# Design review: an antibody Fv against RsfS

The starting design is an antibody Fv that sits against the bacterial ribosomal silencing factor RsfS, using loops from both chains.

Target: MKGNHILTDPAHDPVHDSEPDPERVEIPADATELAHRIVEIAADKKGNDILLLRTAELTSMADFFVICSGRSDRQVQALAGAIVDELRDDGIRPLGIEGRQSARWILLDFGSVIVHVFAPDEREFYGLERLWGKAAQVVRVV

Starting design: VH: QVQLVQSGAEVKKPGASVKVSCKASGYGSTLVSINWVRQAPGQGLEWMGEINPSRGKAYYDEKFQGRVTMTRDTSISTAYMELSRLRSDDTAVYYCARSPYFPPLGFPYWGQGTTVTVSS VL: DIQMTQSPSFLSASVGDRVTITCRASQSENFFMAWYQQKPEKAPKRLIYKDTVLESGVPSRFSGSGSGTEFTLTISSLQPEDFATYYCQQFDPNLTTFGQGTKLEIK

Predicted complex (target, then binder):
Amino acid sequence: MKGNHILTDPAHDPVHDSEPDPERVEIPADATELAHRIVEIAADKKGNDILLLRTAELTSMADFFVICSGRSDRQVQALAGAIVDELRDDGIRPLGIEGRQSARWILLDFGSVIVHVFAPDEREFYGLERLWGKAAQVVRVV
Amino acid sequence: QVQLVQSGAEVKKPGASVKVSCKASGYGSTLVSINWVRQAPGQGLEWMGEINPSRGKAYYDEKFQGRVTMTRDTSISTAYMELSRLRSDDTAVYYCARSPYFPPLGFPYWGQGTTVTVSS
Amino acid sequence: DIQMTQSPSFLSASVGDRVTITCRASQSENFFMAWYQQKPEKAPKRLIYKDTVLESGVPSRFSGSGSGTEFTLTISSLQPEDFATYYCQQFDPNLTTFGQGTKLEIK
């Protein structure tokens, strides 16, 4: 248990060779493909500061978080909607959606990937990037 | 308002196991965790672990690893904590607490507590 | 391991006093602090989360402050219903720790 779920061995990578860290969780290829697809959609729809975090070793919630912002409530809604709609065309549906009505923080639960679409003030306030600061930043699109 | 109802008090002998339940009325979101916290008489609060009810995955504090099992039954919105190989110093009130994963800001909702007494 | 050192363990005060309770974390800013009030034979009640944000329905005489490794709960004018035990809690993914508690007693 110690070192597998507890952050006694921080997320920084002092790995000396290419062999897998035994504490590193194996992530299915389709989860990785989904995460990168979502980043792509968010970027195409002009999402601000798109961040892909590898969270598999830090939480049981998901293998990845995608965090991005819209400039306004309308853009937050449009961004979340585009992600849902384009993935539906790919045959992928969310398990749950939270926060859609207020559009200050919309959460899309795709199981292996959780997407957070924020208004800028909410992103700053909740600071999820700081909270999961030990997660590897796989992609950042500013 | 309390939406977490726990099972009743238990008296156990050393070496036995106890299984405490926590039923969550109004429990619909897959984005919450159920946390277990215990409190020995006259002592402070001690976090034991959490379970994601949606995925069934649990994380345990190191000092309980190997003795605690957290499970759930989604059909009745109930989480369980089982502690095995009980010792007299496991005598405590055991709480369940609900936390949204987002935002992860501590525990706004608590069960009423379940007293477990371990005595020979 | 993250340790929470809460002080004082006991505090004796009178109605109307200003009281301050401190928690020090052994590690830095990757976590949030919450504060709880617990009355005898009751579950804890969250008072403050995200270091400084007051829970809905909690009187404004309660406030939280601090950053980094040191955090403070303040009650600006103590009331009779405030005599209780207070706990801080840090929350960091996969790790949550409570302070030892501060029992606040009437003088």

Binder residues carry H: (heavy) or L: (light) and are numbered sequentially along each chain; target residues have no prefix. Every structure and binding outcome here is a computational prediction, not a measurement.

CDR-H3 lies across a hydrophobic surface that includes W105, L107, L131 and W132. CDR-H1 reaches E98 and D109, CDR-H2 follows the loop around S60, and the light chain meets L58, F125, Y126 and L131. Each variant is built on and compared with the template, the best design so far.

## 1. H:F102->G and L:V53->I

Following these edits, the complex is predicted to be less stable, so the template stays. In the template, H:F102 rests against F65, W105, L107, I114, H116 and W132, and L:V53 against F125. The variant cannot be placed reliably, plausibly because glycine leaves that hydrophobic surface uncovered.

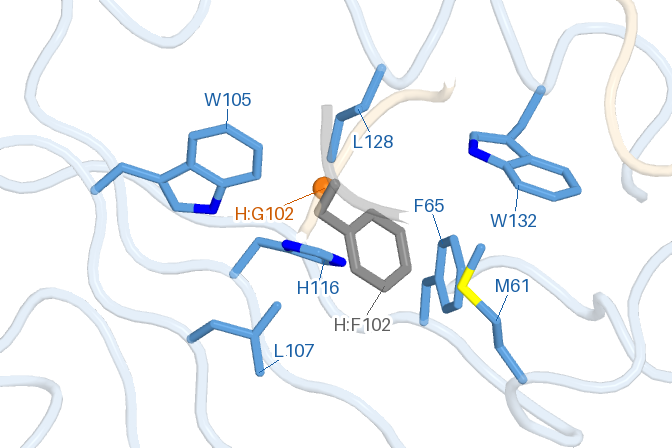
H:F102->G, old side chain in gray and new in orange, with target residues including W105, L107 and W132 in blue. Each close-up shows one of several predicted models, with close polar atoms joined by dashes; a bond that most other predictions lack is treated as absent in the text.

## 2. L:D92->Y and L:N94->I

I'd call this pair about neutral for predicted binding, and it is not kept. L:Y92 grazes K134 instead of L131. L:I94 still hydrogen-bonds to L58, backbone to backbone, which may make the asparagine dispensable.

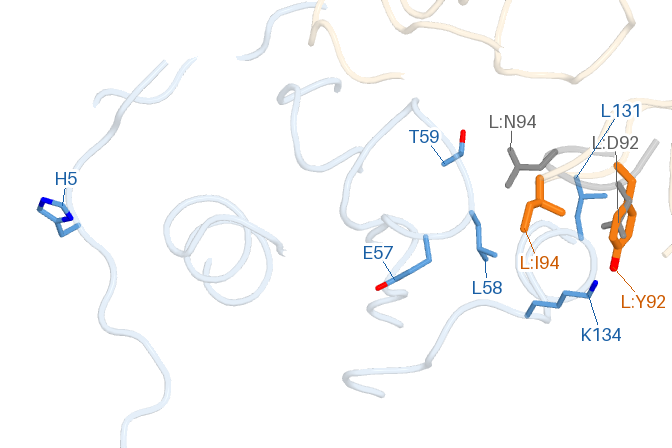
L:N94->I and L:D92->Y with L58, L131 and K134.

## 3. H:F102->G and L:N94->G

When these edits are introduced, the modelled complex is weaker, and both are dropped. They remove the H:F102 ring and a side chain that lies against L58. No dependable pose emerges, so their separate effects are unclear.

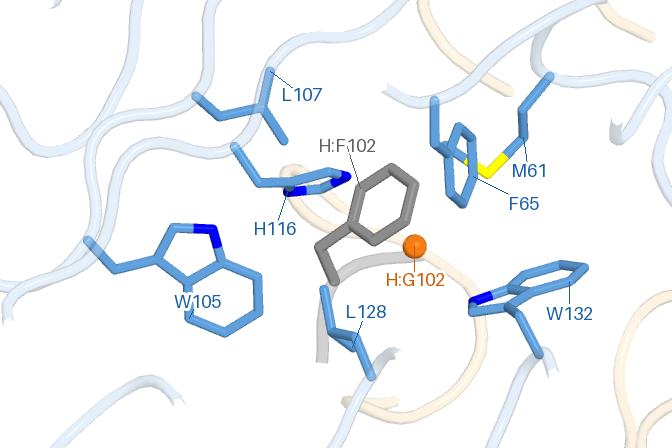
H:F102->G with F65, W105 and W132.

## 4. H:F102->G and L:E29->V

Following this pair, the predicted complex is far less stable, and the template stands. L:E29 has no lasting target contact, and the variant's placement is again uncertain. The missing ring is the common suspect, though contacts do not explain the larger drop.

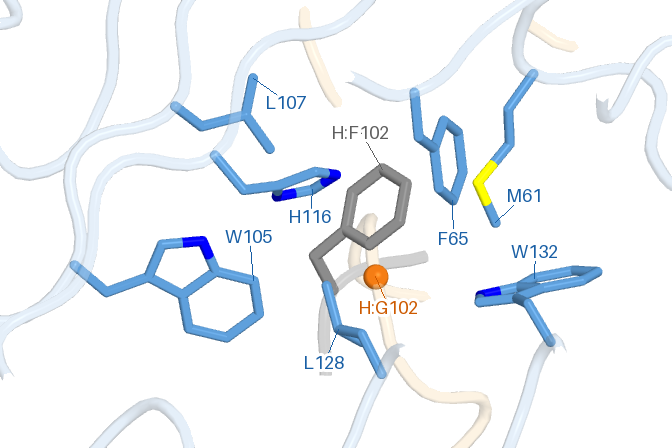
H:F102->G with L107, H116 and W132.

## 5. L:Q27->D and L:K50->W

I'd call these edits roughly neutral for computed binding, and neither is kept. Neither L:Q27 nor L:D27 engages the target. L:W50 removes a positive charge near R130 and retains Y126 but loses F125, while H:P103 leaves W105 and Y126. Charge relief and lost packing may cancel.

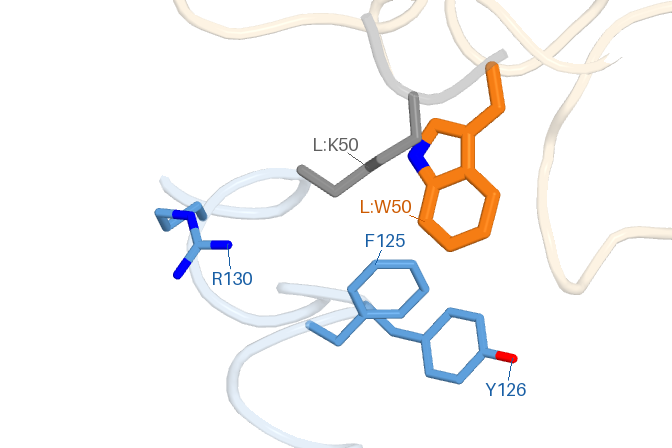
L:K50->W with F125, Y126 and R130.

## 6. H:S33->L and L:D92->N

With these edits, the predicted complex is tighter, and the variant becomes the template. H:L33 reaches M61 where serine made no steady contact, while L:N92 only brushes L131, as aspartate did. The binder shifts, bringing H:E50 and H:N52 onto S60. Leucine against methionine is a plausible hydrophobic gain, though neither edit is tested alone.

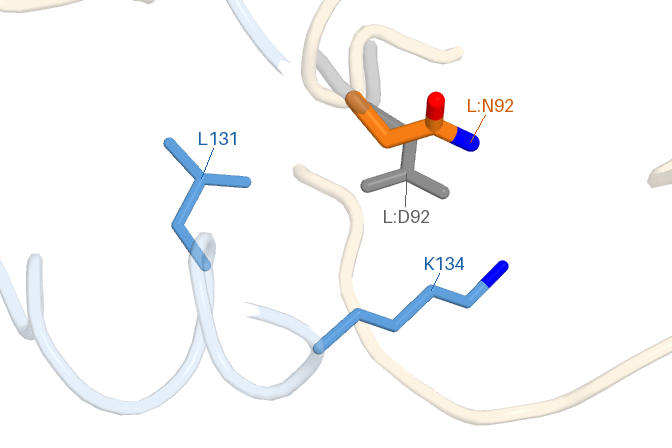
L:D92->N with L131 and K134.

## 7. H:L31->R and H:L105->Y

Following these edits, the modelled complex is more stable, and both carry forward. H:L31 lay against E98, L107 and D109; arginine gives up L107 but forms salt bridges with the acidic pair. H:Y105 turns a glancing contact with Y126 into a hydrogen bond to its backbone. Both seem to give polar target groups better partners.

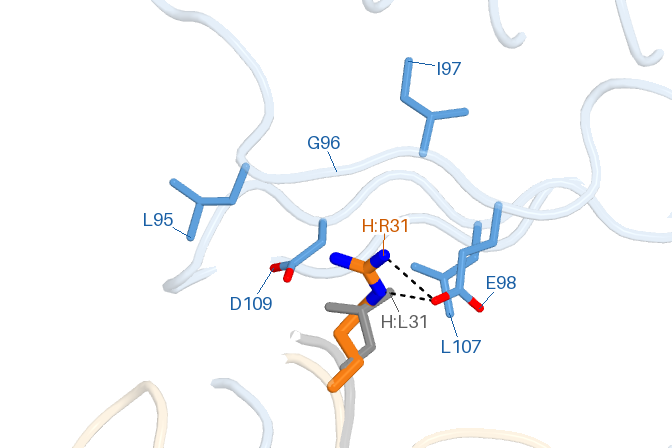
H:L31->R with E98, L107 and D109.

## 8. H:K57->F and L:P93->S

I'd call this pair a loser for predicted binding, and it is dropped. H:F57 stays against S60 but cannot replace lysine's hydrogen bond to the A56 backbone. L:S93 keeps W132 and trades packing against L131 for a backbone hydrogen bond. The pose moves, perhaps because CDR-L3 loses proline's rigidity.

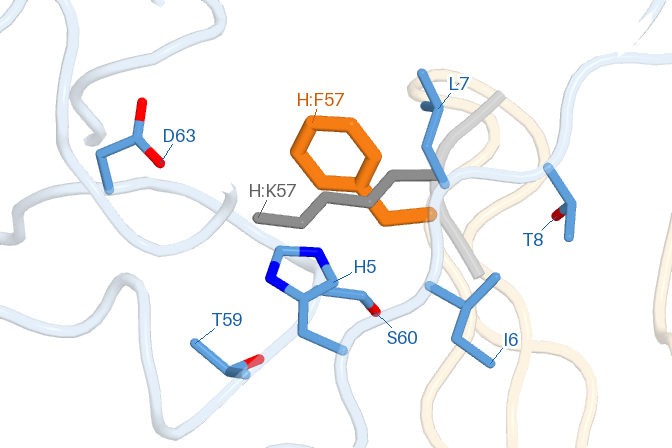
H:K57->F with T59, S60 and D63.

## 9. H:N52->D and H:P104->S

When this pair is introduced, the computed complex is far weaker, so the template stays. H:P104 nestles among L128, L131 and W132, whereas serine only skims L131. H:D52 remains at S60, but the binder moves and H:R31 loses its E98 salt bridge. Lost hydrophobic packing is a likely cost, and the added charge may contribute.

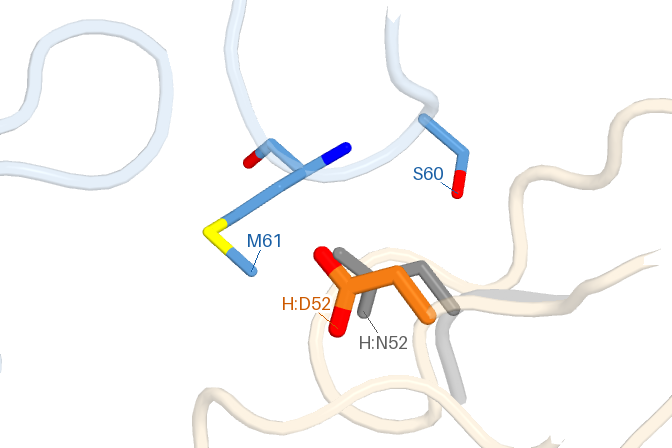
H:N52->D with S60 and M61.

## 10. H:K57->H and H:Y59->L

Following these edits, the predicted complex is about equally stable, and neither is adopted. Hydrogen bonds to the A56 and T59 backbones disappear, and H:H57 hardly reaches S60. In possible compensation, H:L59 finds I6 and H:E50 bonds to the S60 backbone.

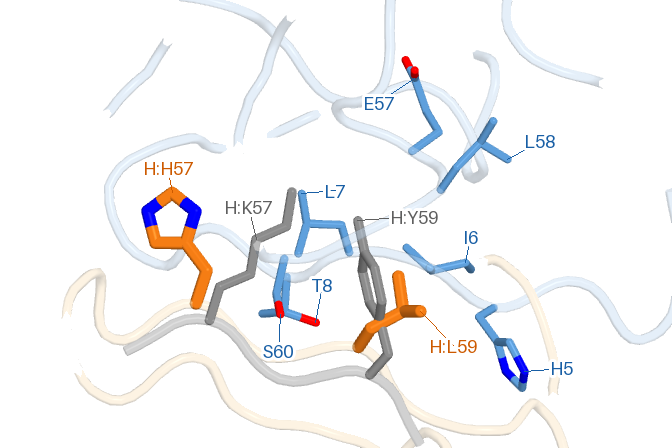
H:Y59->L and H:K57->H with I6, L58 and S60.

## 11. H:Y101->F and L:N94->G

I'd call this pair a winner for predicted binding, and it joins the template. H:F101 keeps M61 and I114, nonpolar partners with little use for a hydroxyl. L:G94 largely releases L58. Elsewhere, H:S29 regains its hydrogen bond to E98, and H:E50 bonds to T59 as H:Y59 leaves it. The benefit may therefore be indirect.

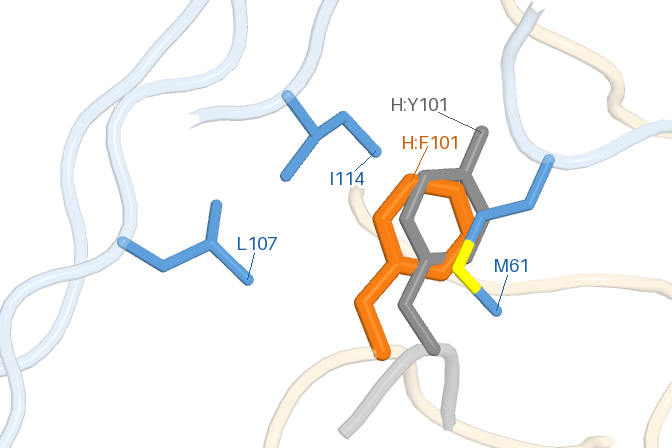
H:Y101->F with M61, L107 and I114.

## 12. H:P100->R and L:F91->H

With these edits, the modelled complex is far weaker, and both are dropped. H:R100 forms a salt bridge to E98 where proline had no regular partner, and L:H91 loses a faint L131 contact. The binder shifts, breaking hydrogen bonds from H:S29 to E98 and H:R55 to S60. The replaced residues may support loop shape, which a new salt bridge would not restore.

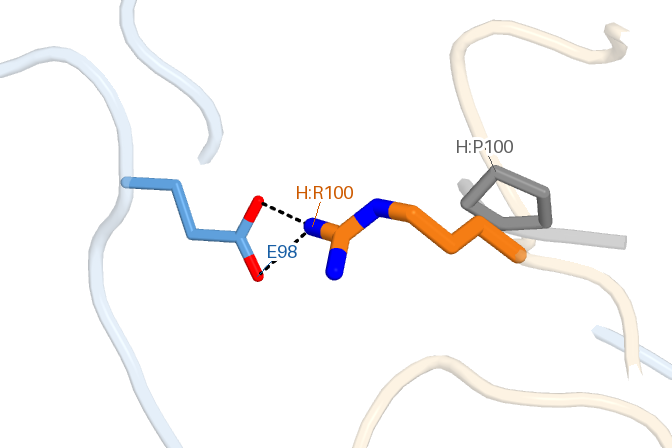
H:P100->R with E98.

## 13. H:S54->T and L:P93->A

Following this pair, the computed complex is less stable, and the template stands. H:T54 grazes L95 just as serine does. L:A93 keeps W132 and gains K134 and a backbone bond to L131, but loses proline's packing against M61 and L131. As with serine there, the bond appears a poor exchange for the ring.

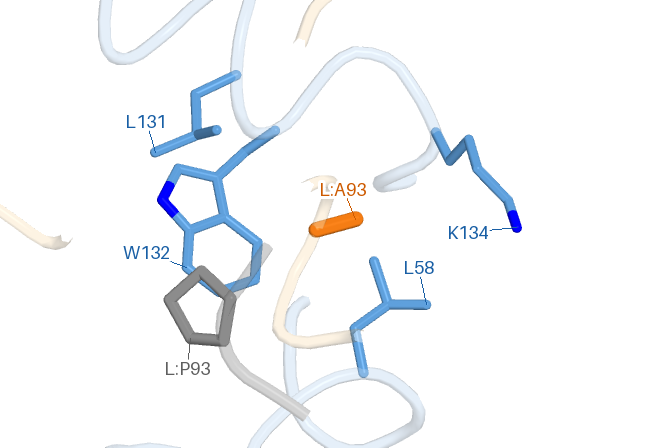
L:P93->A with L131, W132 and K134, the old binder overlaid on the new pose.

## 14. H:A58->T and L:F91->H

I'd call these edits a loss for predicted binding, and neither is kept. H:T58 gives up a marginal S60 contact, while L:H91 brushes L131 as phenylalanine does. These small changes explain little, but H:E50 and H:R55 lose hydrogen bonds to T59 and S60 respectively, suggesting a disturbed CDR-H2.

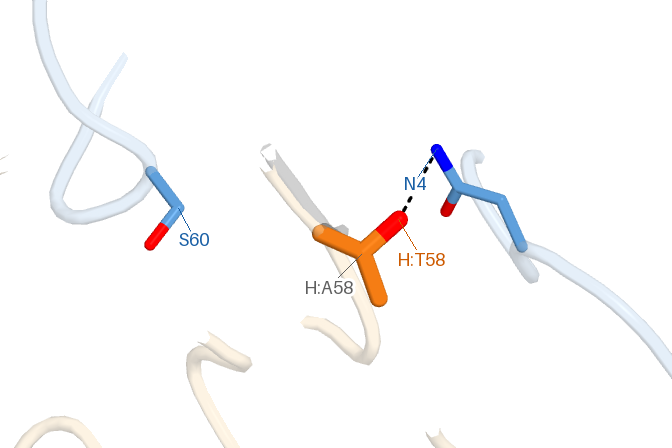
H:A58->T with N4 and S60.

## 15. L:F91->H and L:P93->A

When these edits are introduced, the predicted complex is weaker, so the template stays. L:H91 remains at the fringe of L131, and L:A93 again trades packing against M61 and L131 for a backbone bond. Every variant with L:H91 fares worse, hinting that a nonpolar ring suits this position, though the edit is never isolated.

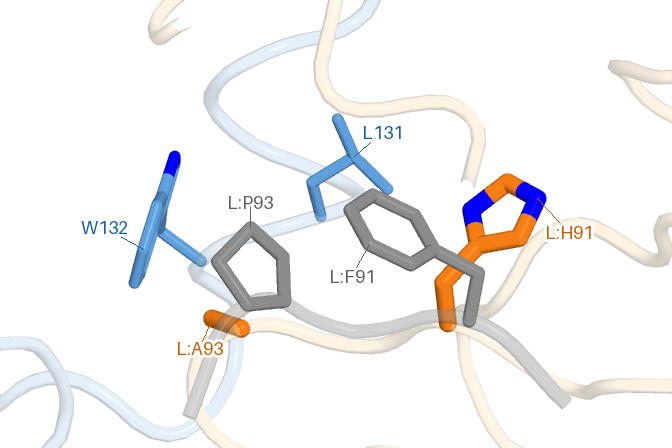
L:P93->A and L:F91->H with L131 and W132, the old binder overlaid on the new pose.

## 16. L:N92->V and L:G94->I

Following these edits, the modelled complex is less stable, and both are dropped. In the template, L:N92 now hydrogen-bonds to the L131 backbone, which valine's side chain cannot do. L:I94 restores packing against L58, but L:N30 loses its bond to R130. Since isoleucine is tolerated in variant 2, valine is the likelier cause, although the templates differ.

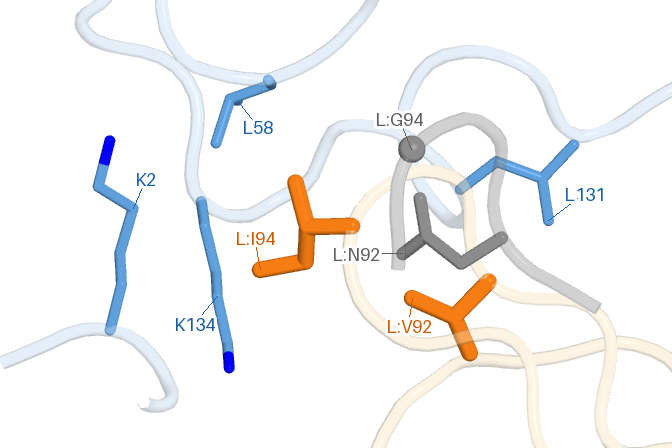
L:G94->I and L:N92->V with L58 and L131.

## The resulting design

Variant 11 is the best overall, with a confidently modelled interface and far better predicted binding than the start. It carries H:L31->R, H:S33->L, H:Y101->F, H:L105->Y, L:D92->N and L:N94->G.

Final design: VH: QVQLVQSGAEVKKPGASVKVSCKASGYGSTRVLINWVRQAPGQGLEWMGEINPSRGKAYYDEKFQGRVTMTRDTSISTAYMELSRLRSDDTAVYYCARSPFFPPYGFPYWGQGTTVTVSS VL: DIQMTQSPSFLSASVGDRVTITCRASQSENFFMAWYQQKPEKAPKRLIYKDTVLESGVPSRFSGSGSGTEFTLTISSLQPEDFATYYCQQFNPGLTTFGQGTKLEIK

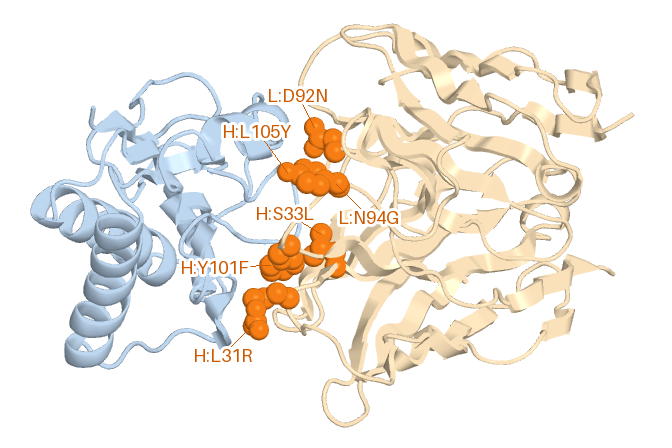
The whole final complex, with RsfS pale blue, the binder pale orange and side chains that differ from the start as orange spheres.

## What RsfS wants from a binder

The predictions favor a hydrophobic centre: an aromatic H:F102 against W105 and L107, prolines at H:104 and L:93 against L131 and W132, and nonpolar H:L33 and H:F101 around M61.

Around it, they favor matched polar groups. H:R31 pairs with E98 and D109, H:R55 and H:K57 with D63, and L:D51 with R130. H:E50 and H:N52 hydrogen-bond to the S60 loop, while H:Y105 and L:N92 bond to the backbones of Y126 and L131. Positions H:59, L:50 and L:94 appear more tolerant.

Because all edits come in pairs, single-position preferences remain inferences. The predictions argue against glycine at H:102, histidine at L:91, valine at L:92, and replacing the prolines at H:100, H:104 or L:93, even where the replacement gains a hydrogen bond or salt bridge.